The starting design is a nanobody that lays its long CDR3 loop across an HPr-rel-A system PqqD family protein from Alphaproteobacteria. All structures and outcomes here are computed, with effects on binding inferred from modelled complexes rather than measured.

Target sequence: MSAPAQSVFSPTVDLSRLGSLAVSRNGFVFDPKSGQSFTVNATGLTTLELLQGGISAREIAMKLAEVYRVPLEIALGGVEGFLRQLARNLP

Starting nanobody: QVQLQESGGGLVQAGGSLRLSCAASGRTISNYDMGWFRQAPGKEREFVAAVLWSNGKTYNADSVKGRFTISRDNAKNTVSLQMNSLKPEDTAVYYCAAIGLVSIKPNPNIYWGQGTQVTVSS

Predicted structure:
């Protein structure tokens, strides 16, 4: 019996870690713990803010699919990839 | 940077077929979900078809389901759209897209081609 779709999206980033980030309105992100910074794209900023607000990756993907008029699977892959990239940038 | 160049558009009679091609340059498309969108005059751009990079699965808009088939060739860095049983309603500019969507880089959500005109006459 295969796992539900949500288990494929198990985030590798600790949500409490996300709360420590300094995020600007233009998508500049600073991590005071590691001293690293990066700039997310517009959808990346929206995704990060929703994650910080406790919204699930699946719910975020549903919203992105609606806004960008793409299939849900595309949006799910986008959010999953973003979480993996965040994990690499937030040691 | 991904640059996309569509080709294969033109005038075709209703019921006919056409194959669009999209050549990518600047970066390989092997890590991008690829798609086709279209825009008829006075309408918003709408989704037509997509193919995932991760598993090759395809998705079609309901309006083209069973008639259009998207495919990708990572070795040639191309994506194609086979369009069968064409209808006048399919008349539009067709855009190739490389979909990055959510990124930790300040790139566009979607990289767009310049478009190719498809006109279906009755």
């Amino acid at each position: 019996m295969s796992a539900p779709a949500q288990s494929v999206f198990s985030p590798t980033v600790d949500l409490s870690r996300l709360g420590s980030l300094a995020v600007s309105r233009n998508g500049f992100v600073f991590d005071p713990k590691s001293g690293q910074s990066f700039t997310v794209n517009a959808t990346g900023l929206t995704t990060l803010e929703l994650l910080q607000g406790g919204i699930s990756a699946r719910e975020i993907a549903m919203k992105l699919a609606e806004v960008y008029r793409v299939p849900l699977e595309i949006a799910l892959g986008g959010v999953e990839g973003f979480l993996r990239q965040l994990a690499r940038n937030l040691p | 940077q991904v640059q996309l160049q569509e080709s294969g558009g033109g005038l075709v009679q209703a019921g006919g077929s056409l194959r669009l091609s999209c050549a990518a340059s600047g970066r390989t498309i092997s890590n991008y979900d690829m798609g086709w969108f279209r825009q008829a005059p006075g309408k918003e751009r709408e989704f037509v078809a997509a193919v995932l990079w991760s598993n090759g699965k395809t998705y079609n808009a309901d309006s083209v389901k069973g008639r259009f088939t998207i495919s990708r060739d990572n070795a040639k860095n191309t994506v194609s759209l086979q369009m069968n049983s064409l209808k006048p309603e399919d008349t539009a500019v067709y855009y190739c897209a490389a979909i990055g969507l959510v990124s930790i880089k300040p790139n566009p959500n979607i990289y767009w081609g310049q478009g190719t005109q498809v006109t279906v006459s009755s």

Residues are numbered sequentially along each chain, not by an antibody scheme. The binder's L101, V102 and I104 rest against a largely nonpolar surface that includes the target's Y68, A75 and F82, while the backbone of binder residues 103 and 105 hydrogen-bonds to the target's T39 and N41. Nearby, the binder's D33, A50, L52 and I99 surround the target's I74. From the nanobody framework, F47 meets the target's P71 and E44 forms a salt bridge with its R69. Each new design is built on the best so far, the incumbent, and compared with it.

The first design combines I104T and P106G in CDR3, and it underperforms in silico. Isoleucine reaches the target's F38, V40, F82, Q85 and L86, but threonine here keeps only F38, F82 and Q85 and loses the backbone hydrogen bond to Q85. Glycine merely grazes the target's T39, where proline sat snugly. Removing proline may loosen the loop, though the two substitutions cannot be judged separately. The starting design stays.

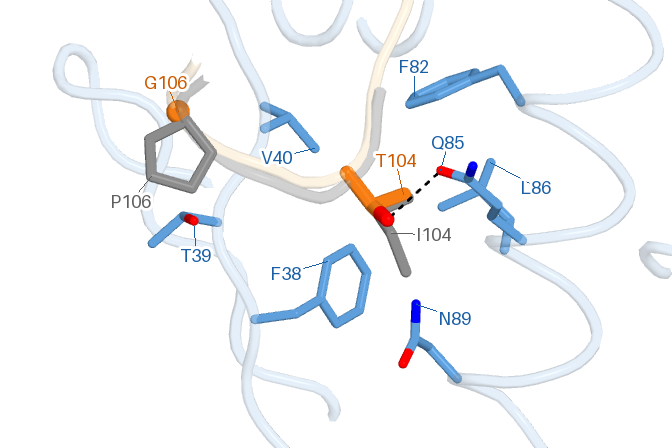
I104T and P106G near the target's F38, T39, F82 and Q85, with old side chains in gray, new ones in orange and target residues in blue. Throughout, dashed lines are the polar contacts of just the one model drawn; the text counts only contacts that most of the models share.

Pairing I104T with K105R is predicted to boost binding. This time threonine keeps all of isoleucine's partners and adds a side-chain hydrogen bond to the target's Q85, a good match for a site where nonpolar groups adjoin an amide. Arginine preserves lysine's backbone bonds to the target's T39 and N41, and the binder's L101 and I110 gain contact with the target's L64 and Y68, respectively. Neither substitution can take sole credit, and both enter the new incumbent.

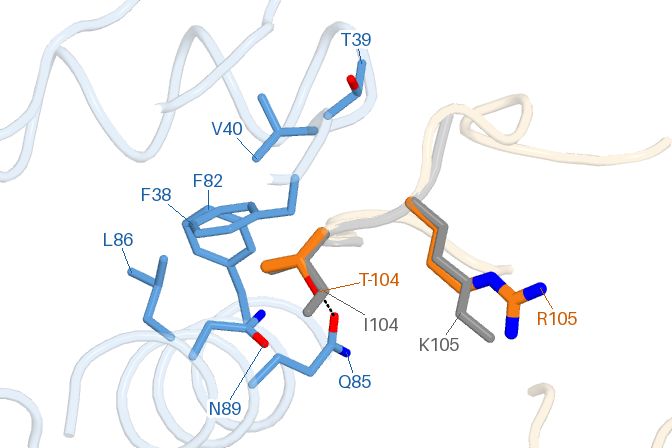
I104T and K105R beside the target's F38, T39, F82 and Q85.

A50W in CDR2, together with S103V in CDR3, underperforms badly in silico. The incumbent's small alanine sits against the target's I74, and its serine is bonded through the backbone to the target's N41. The variant yields no reliable model of the complex, so crowding by tryptophan or valine is only a guess.

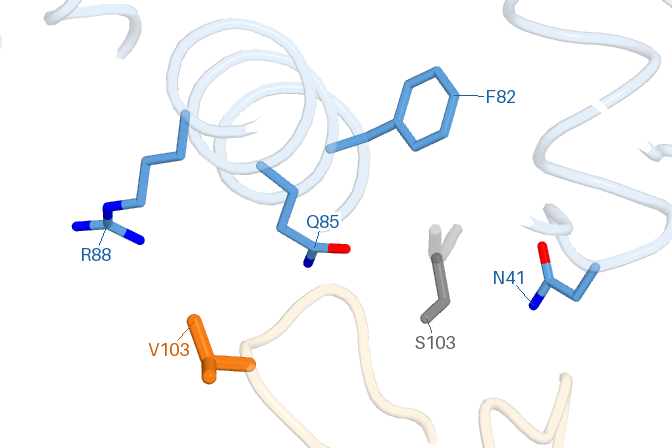
S103V, overlaid on the earlier design's pose, near the target's N41, F82 and Q85.

P106L is predicted to diminish binding sharply. Leucine still touches the target's T39, as proline did, but two residues away the binder's T104 loses its hydrogen bonds to the target's Q85 and its contact with V40. Proline's ring restricts the backbone, and its value here may lie in holding its neighbors in place.

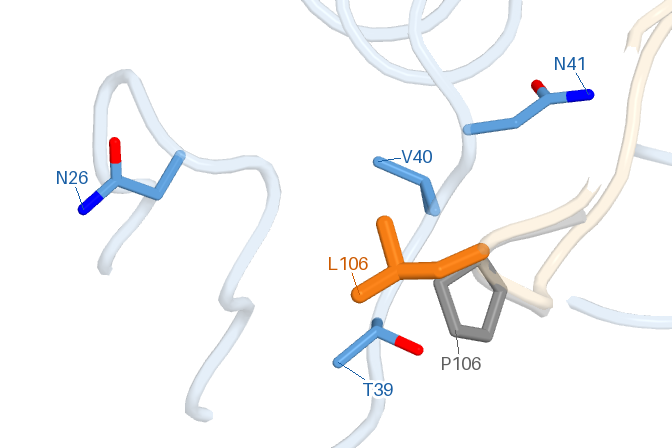
P106L beside the target's N26, T39, V40 and N41.

The next design carries I99W and V102T, both in CDR3, and falls far below the incumbent in silico. I99 had leaned on the target's I74, and V102 on its T47, G78 and F82. No trustworthy pose emerges for the variant. Added bulk at 99 or a hydroxyl in the nonpolar site at 102 could be responsible, and this pair cannot tell us which.

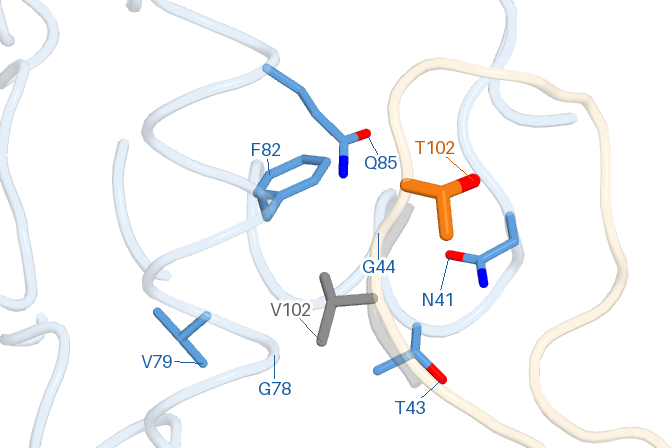
V102T, overlaid on the earlier design's pose, among the target's T43, G78, V79 and F82.

With V102L alone, predicted binding diminishes. Leucine keeps valine's contacts and extends to the target's T43, L64 and V79, but its neighbors pay for that reach. The binder's L101 leaves the target's L64, T104 leaves V40, and N109 loses its hydrogen bond to N41. A longer side chain seems to fit here only by disturbing the rest of the loop.

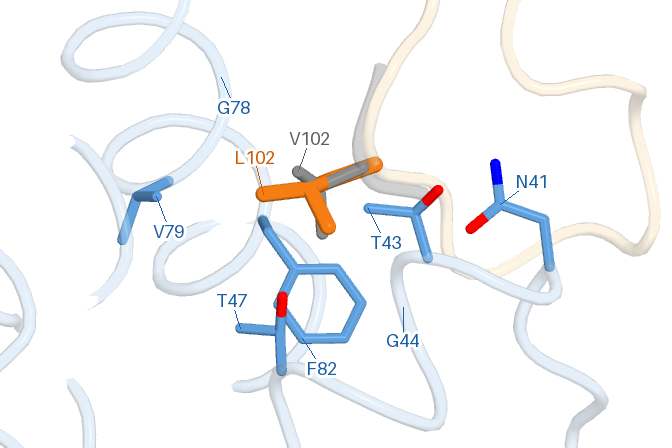
V102L among the target's T43, T47, G78, V79 and F82.

T104Y underperforms by a wide margin in silico. Tyrosine keeps the target's F38 and Q85 and reaches N89, but gives up V40, F82, L86 and threonine's hydrogen bonds to Q85. The binder's L101 also loses its backbone bond to the target's N41. The ring is probably too large for a recess that accommodates threonine or isoleucine.

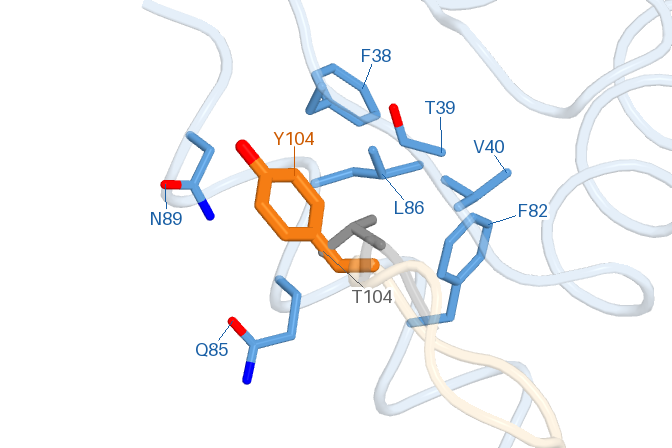
T104Y with the target's F38, F82, Q85, L86 and N89.

A steep fall in predicted binding follows R105L. Leucine makes the same backbone bonds to the target's T39 and N41 as arginine, while the binder's N107 loses its backbone bond to N41 and I110 parts from the target's Y68. A long, positively charged side chain may help the loop hold its shape, although no direct contact shows how.

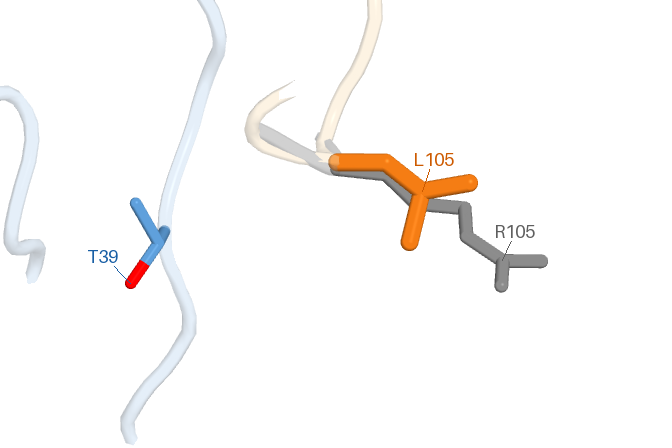
R105L next to the target's T39.

S103A is predicted to diminish binding greatly. Serine's backbone was hydrogen-bonded to the target's N41, whereas alanine only brushes that area, and the binder's L101, V102 and T104 each lose some contact too. Since the substitution removes only a hydroxyl, that group may help set the local shape of the loop.

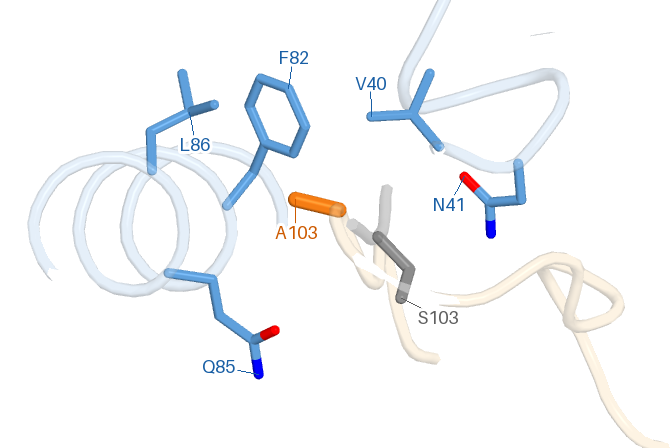
S103A near the target's V40, N41, F82 and Q85.

Over in CDR2, L52R outperforms the incumbent in silico. Arginine lies against the target's I74 just as leucine did, and the binder's Y59 now touches I74 as well, although L101 loses the target's L64. Arginine's long aliphatic stem can cover a nonpolar residue while leaving its charge in water. The target's nearby E73 might favor that charge, but no salt bridge appears. R52 joins T104 and R105 in the new incumbent.

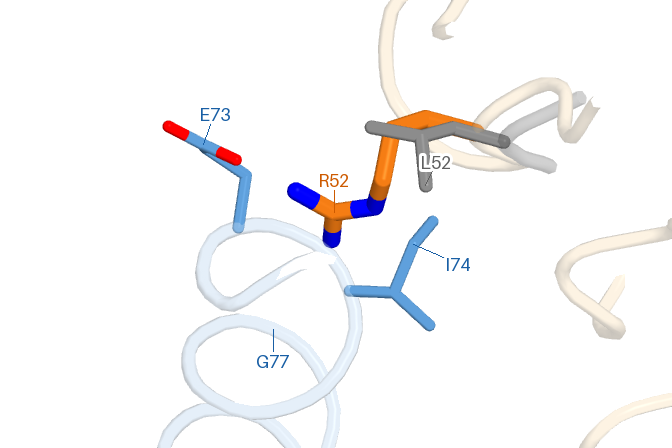
L52R beside the target's E73, I74 and G77.

Back in CDR3, L101F is predicted to diminish binding. Phenylalanine retains leucine's contacts with the target's Y68 and A75 and adds T43 and V70, but the backbone at 101 loses its hydrogen bonds to N41 and T43. The binder's G100 and V102 pick up those bonds instead, which suggests that the loop shifts to make room for the ring.

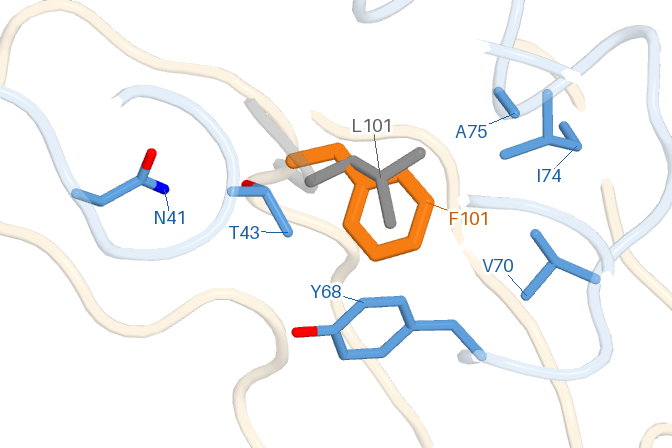
L101F among the target's N41, T43, Y68, V70 and A75.

R105D leaves the design far behind the incumbent in silico. Aspartate keeps arginine's backbone bond to the target's N41 but loses the one to T39. The binder's T104 also slips from the target's L86, and N107 loses its backbone bond to N41. With both a nonpolar and an acidic replacement faring poorly, position 105 appears to prefer a long, basic side chain.

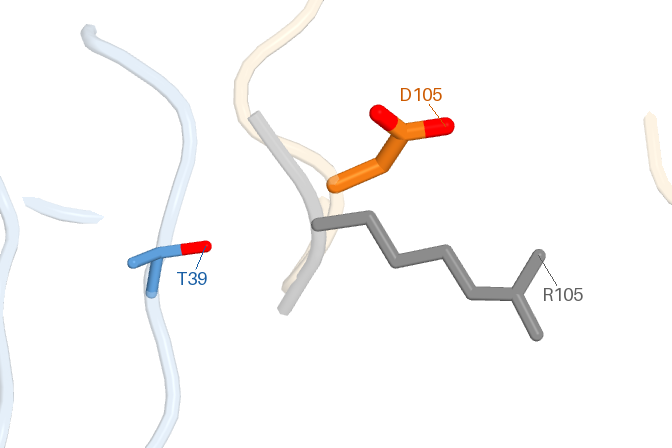
R105D next to the target's T39.

Combining S103N with P106Y is predicted to diminish binding markedly. Asparagine preserves serine's backbone bonds to the target's N41. Tyrosine keeps proline's contact with the target's T39, spreads onto N26 and G27, and hydrogen-bonds to the N26 backbone. The only contact lost is between the binder's T104 and the target's L86, which hardly explains so large a drop.

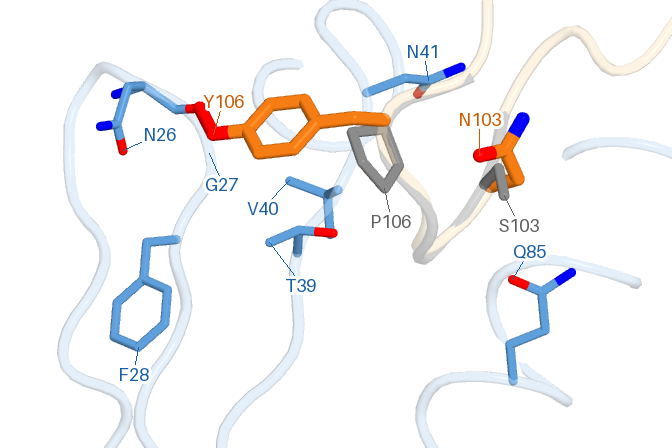
S103N and P106Y near the target's N26, G27, T39 and N41.

S103E also underperforms severely in silico. Glutamate makes the same backbone bonds to the target's N41 as serine, and nothing changes elsewhere, so the contacts do not account for the result. A larger, charged group may be hard to accommodate this close to the target.

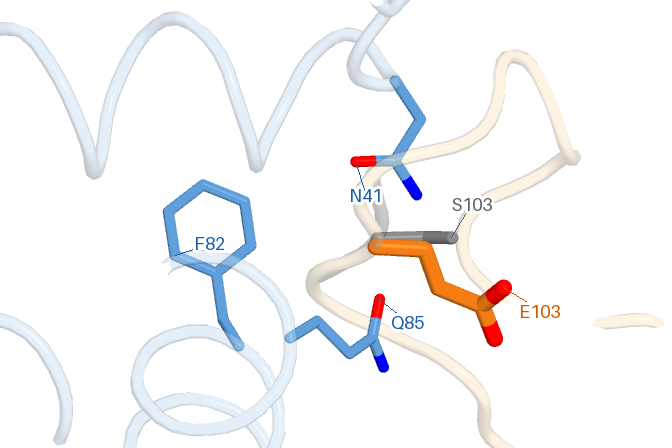
S103E with the target's N41, F82 and Q85.

Y59N, in CDR2, leaves predicted binding about the same. Tyrosine rests along the target's P71, E73 and I74, while asparagine keeps P71, lets go of I74 and forms a hydrogen bond with E73. The polar gain may offset the lost surface. With no clear advantage to the change, the incumbent keeps Y59.

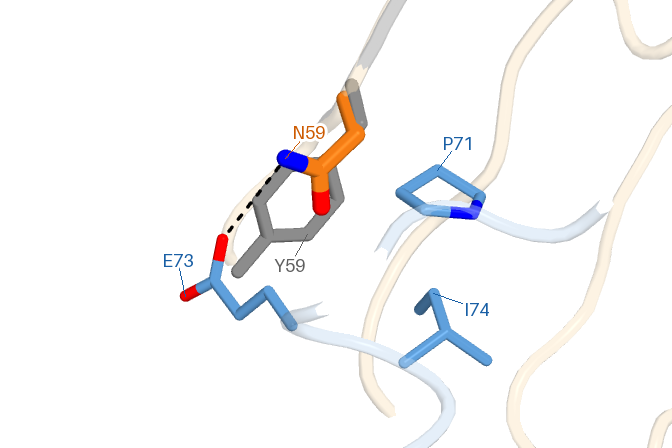
Y59N beside the target's P71, E73 and I74.

Two CDR3 substitutions, L101I and I110L, together bring a large drop in computed binding. In the incumbent, L101 nestles against the target's Y68 and A75 and bonds through its backbone to N41 and T43, while I110 only skims Y68. The variant cannot be placed on the target with confidence. Moving a branch closer to the backbone at 101 could upset the fit, but the change at 110 may contribute too.

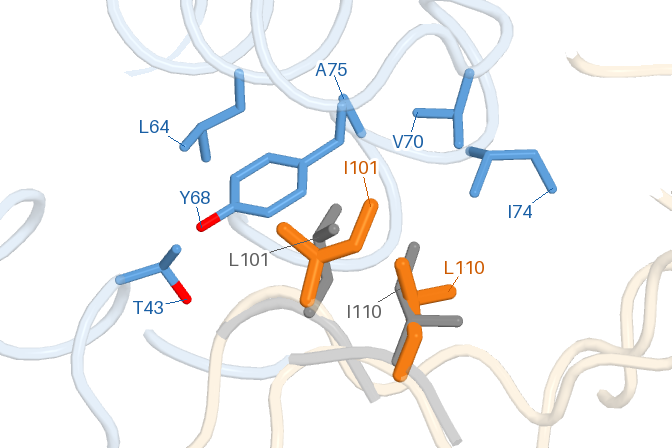
L101I and I110L near the target's T43, L64, Y68 and A75.

N107L performs on a par with the incumbent in silico. Leucine gives up asparagine's side-chain hydrogen bond to the target's N41 and keeps the backbone one. The amide therefore seems to add little at this CDR3 position, but replacing it brings no gain, and N107 stays.

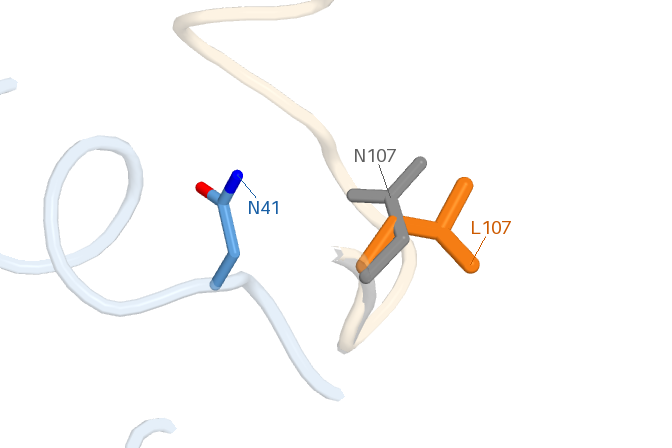
N107L next to the target's N41.

On its own, S103N is predicted to diminish binding substantially. Asparagine again keeps serine's backbone bonds to the target's N41, and the binder's T104 again loses the target's L86. This substitution is thus enough to cause a large drop without P106Y. The contacts explain little of it, but since smaller, larger and charged replacements all fare badly, the site probably needs serine's combination of small size and a hydroxyl.

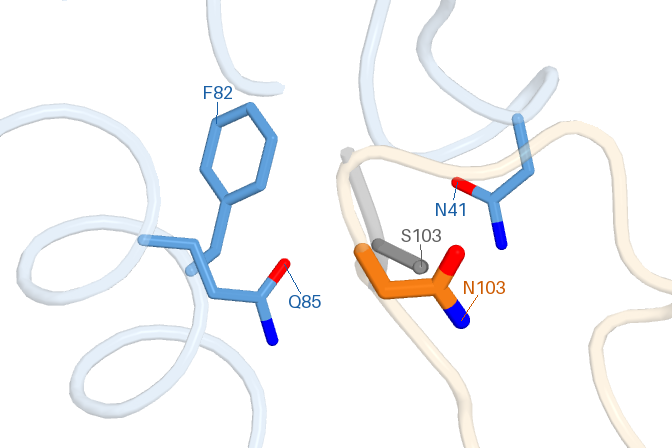
S103N with the target's N41, F82 and Q85.

N109A, late in CDR3, is predicted to boost binding. Asparagine touched and hydrogen-bonded to the target's T43 and Y68, whereas alanine simply rests against Y68. The binder's P106 also loses contact with the target's T39, so the gain is not evident from the contacts. A buried amide must shed its water, and its hydrogen bonds here may not have repaid that cost. A109 is carried forward.

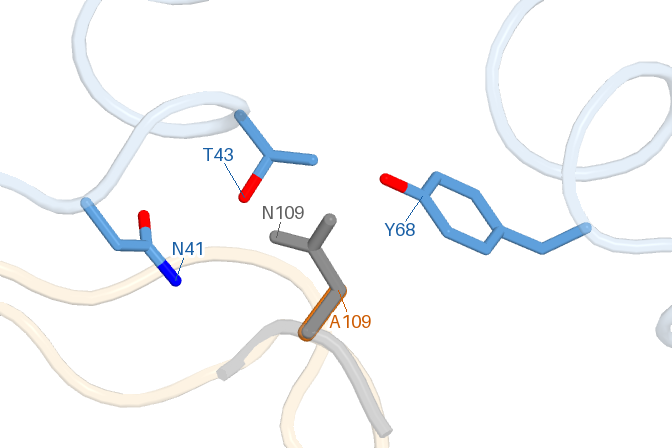
N109A beside the target's N41, T43 and Y68.

That design is the best overall. It carries L52R, I104T, K105R and N109A, has a confidently modelled interface, and far outperforms the starting nanobody in silico.

Final nanobody: QVQLQESGGGLVQAGGSLRLSCAASGRTISNYDMGWFRQAPGKEREFVAAVRWSNGKTYNADSVKGRFTISRDNAKNTVSLQMNSLKPEDTAVYYCAAIGLVSTRPNPAIYWGQGTQVTVSS

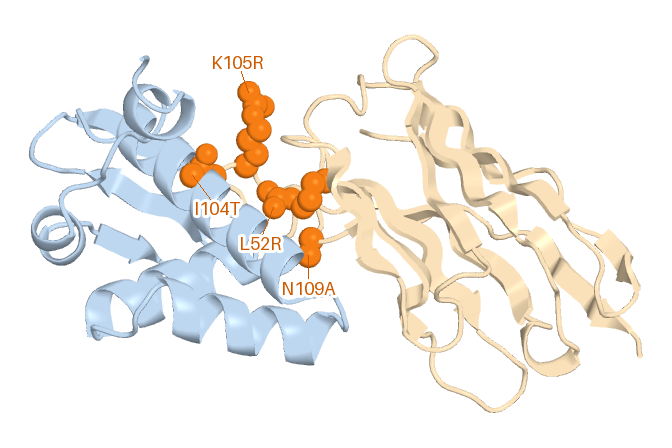
The final complex, with the target in pale blue, the binder in pale orange and side chains that differ from the start as orange spheres.

For this target, the predictions favor a CDR3 that fits closely from 101 to 106 and keeps its backbone bonded to the target's T39, N41 and T43. The preferred binder residues are leucine at 101 against the target's Y68 and A75, valine at 102 against G78 and F82, and serine at 103 beside N41. Position 104 suits a compact, branched residue such as threonine, which can touch the target's F38 and F82 while bonding to Q85. A long, basic residue at 105 and proline at 106 complete the stretch, and a small alanine suits 109 beside the target's Y68.

Outside that loop, the models favor covering the target's I74, with arginine preferred to leucine at binder position 52, and they retain the framework contacts with the target's R69, V70 and P71. Binder positions 59 and 107 show some tolerance for change. The predictions argue against aromatic rings at 101 or 104, a longer side chain at 102, replacing S103 or P106, and removing the positive charge at 105, even when such a change adds contacts of its own.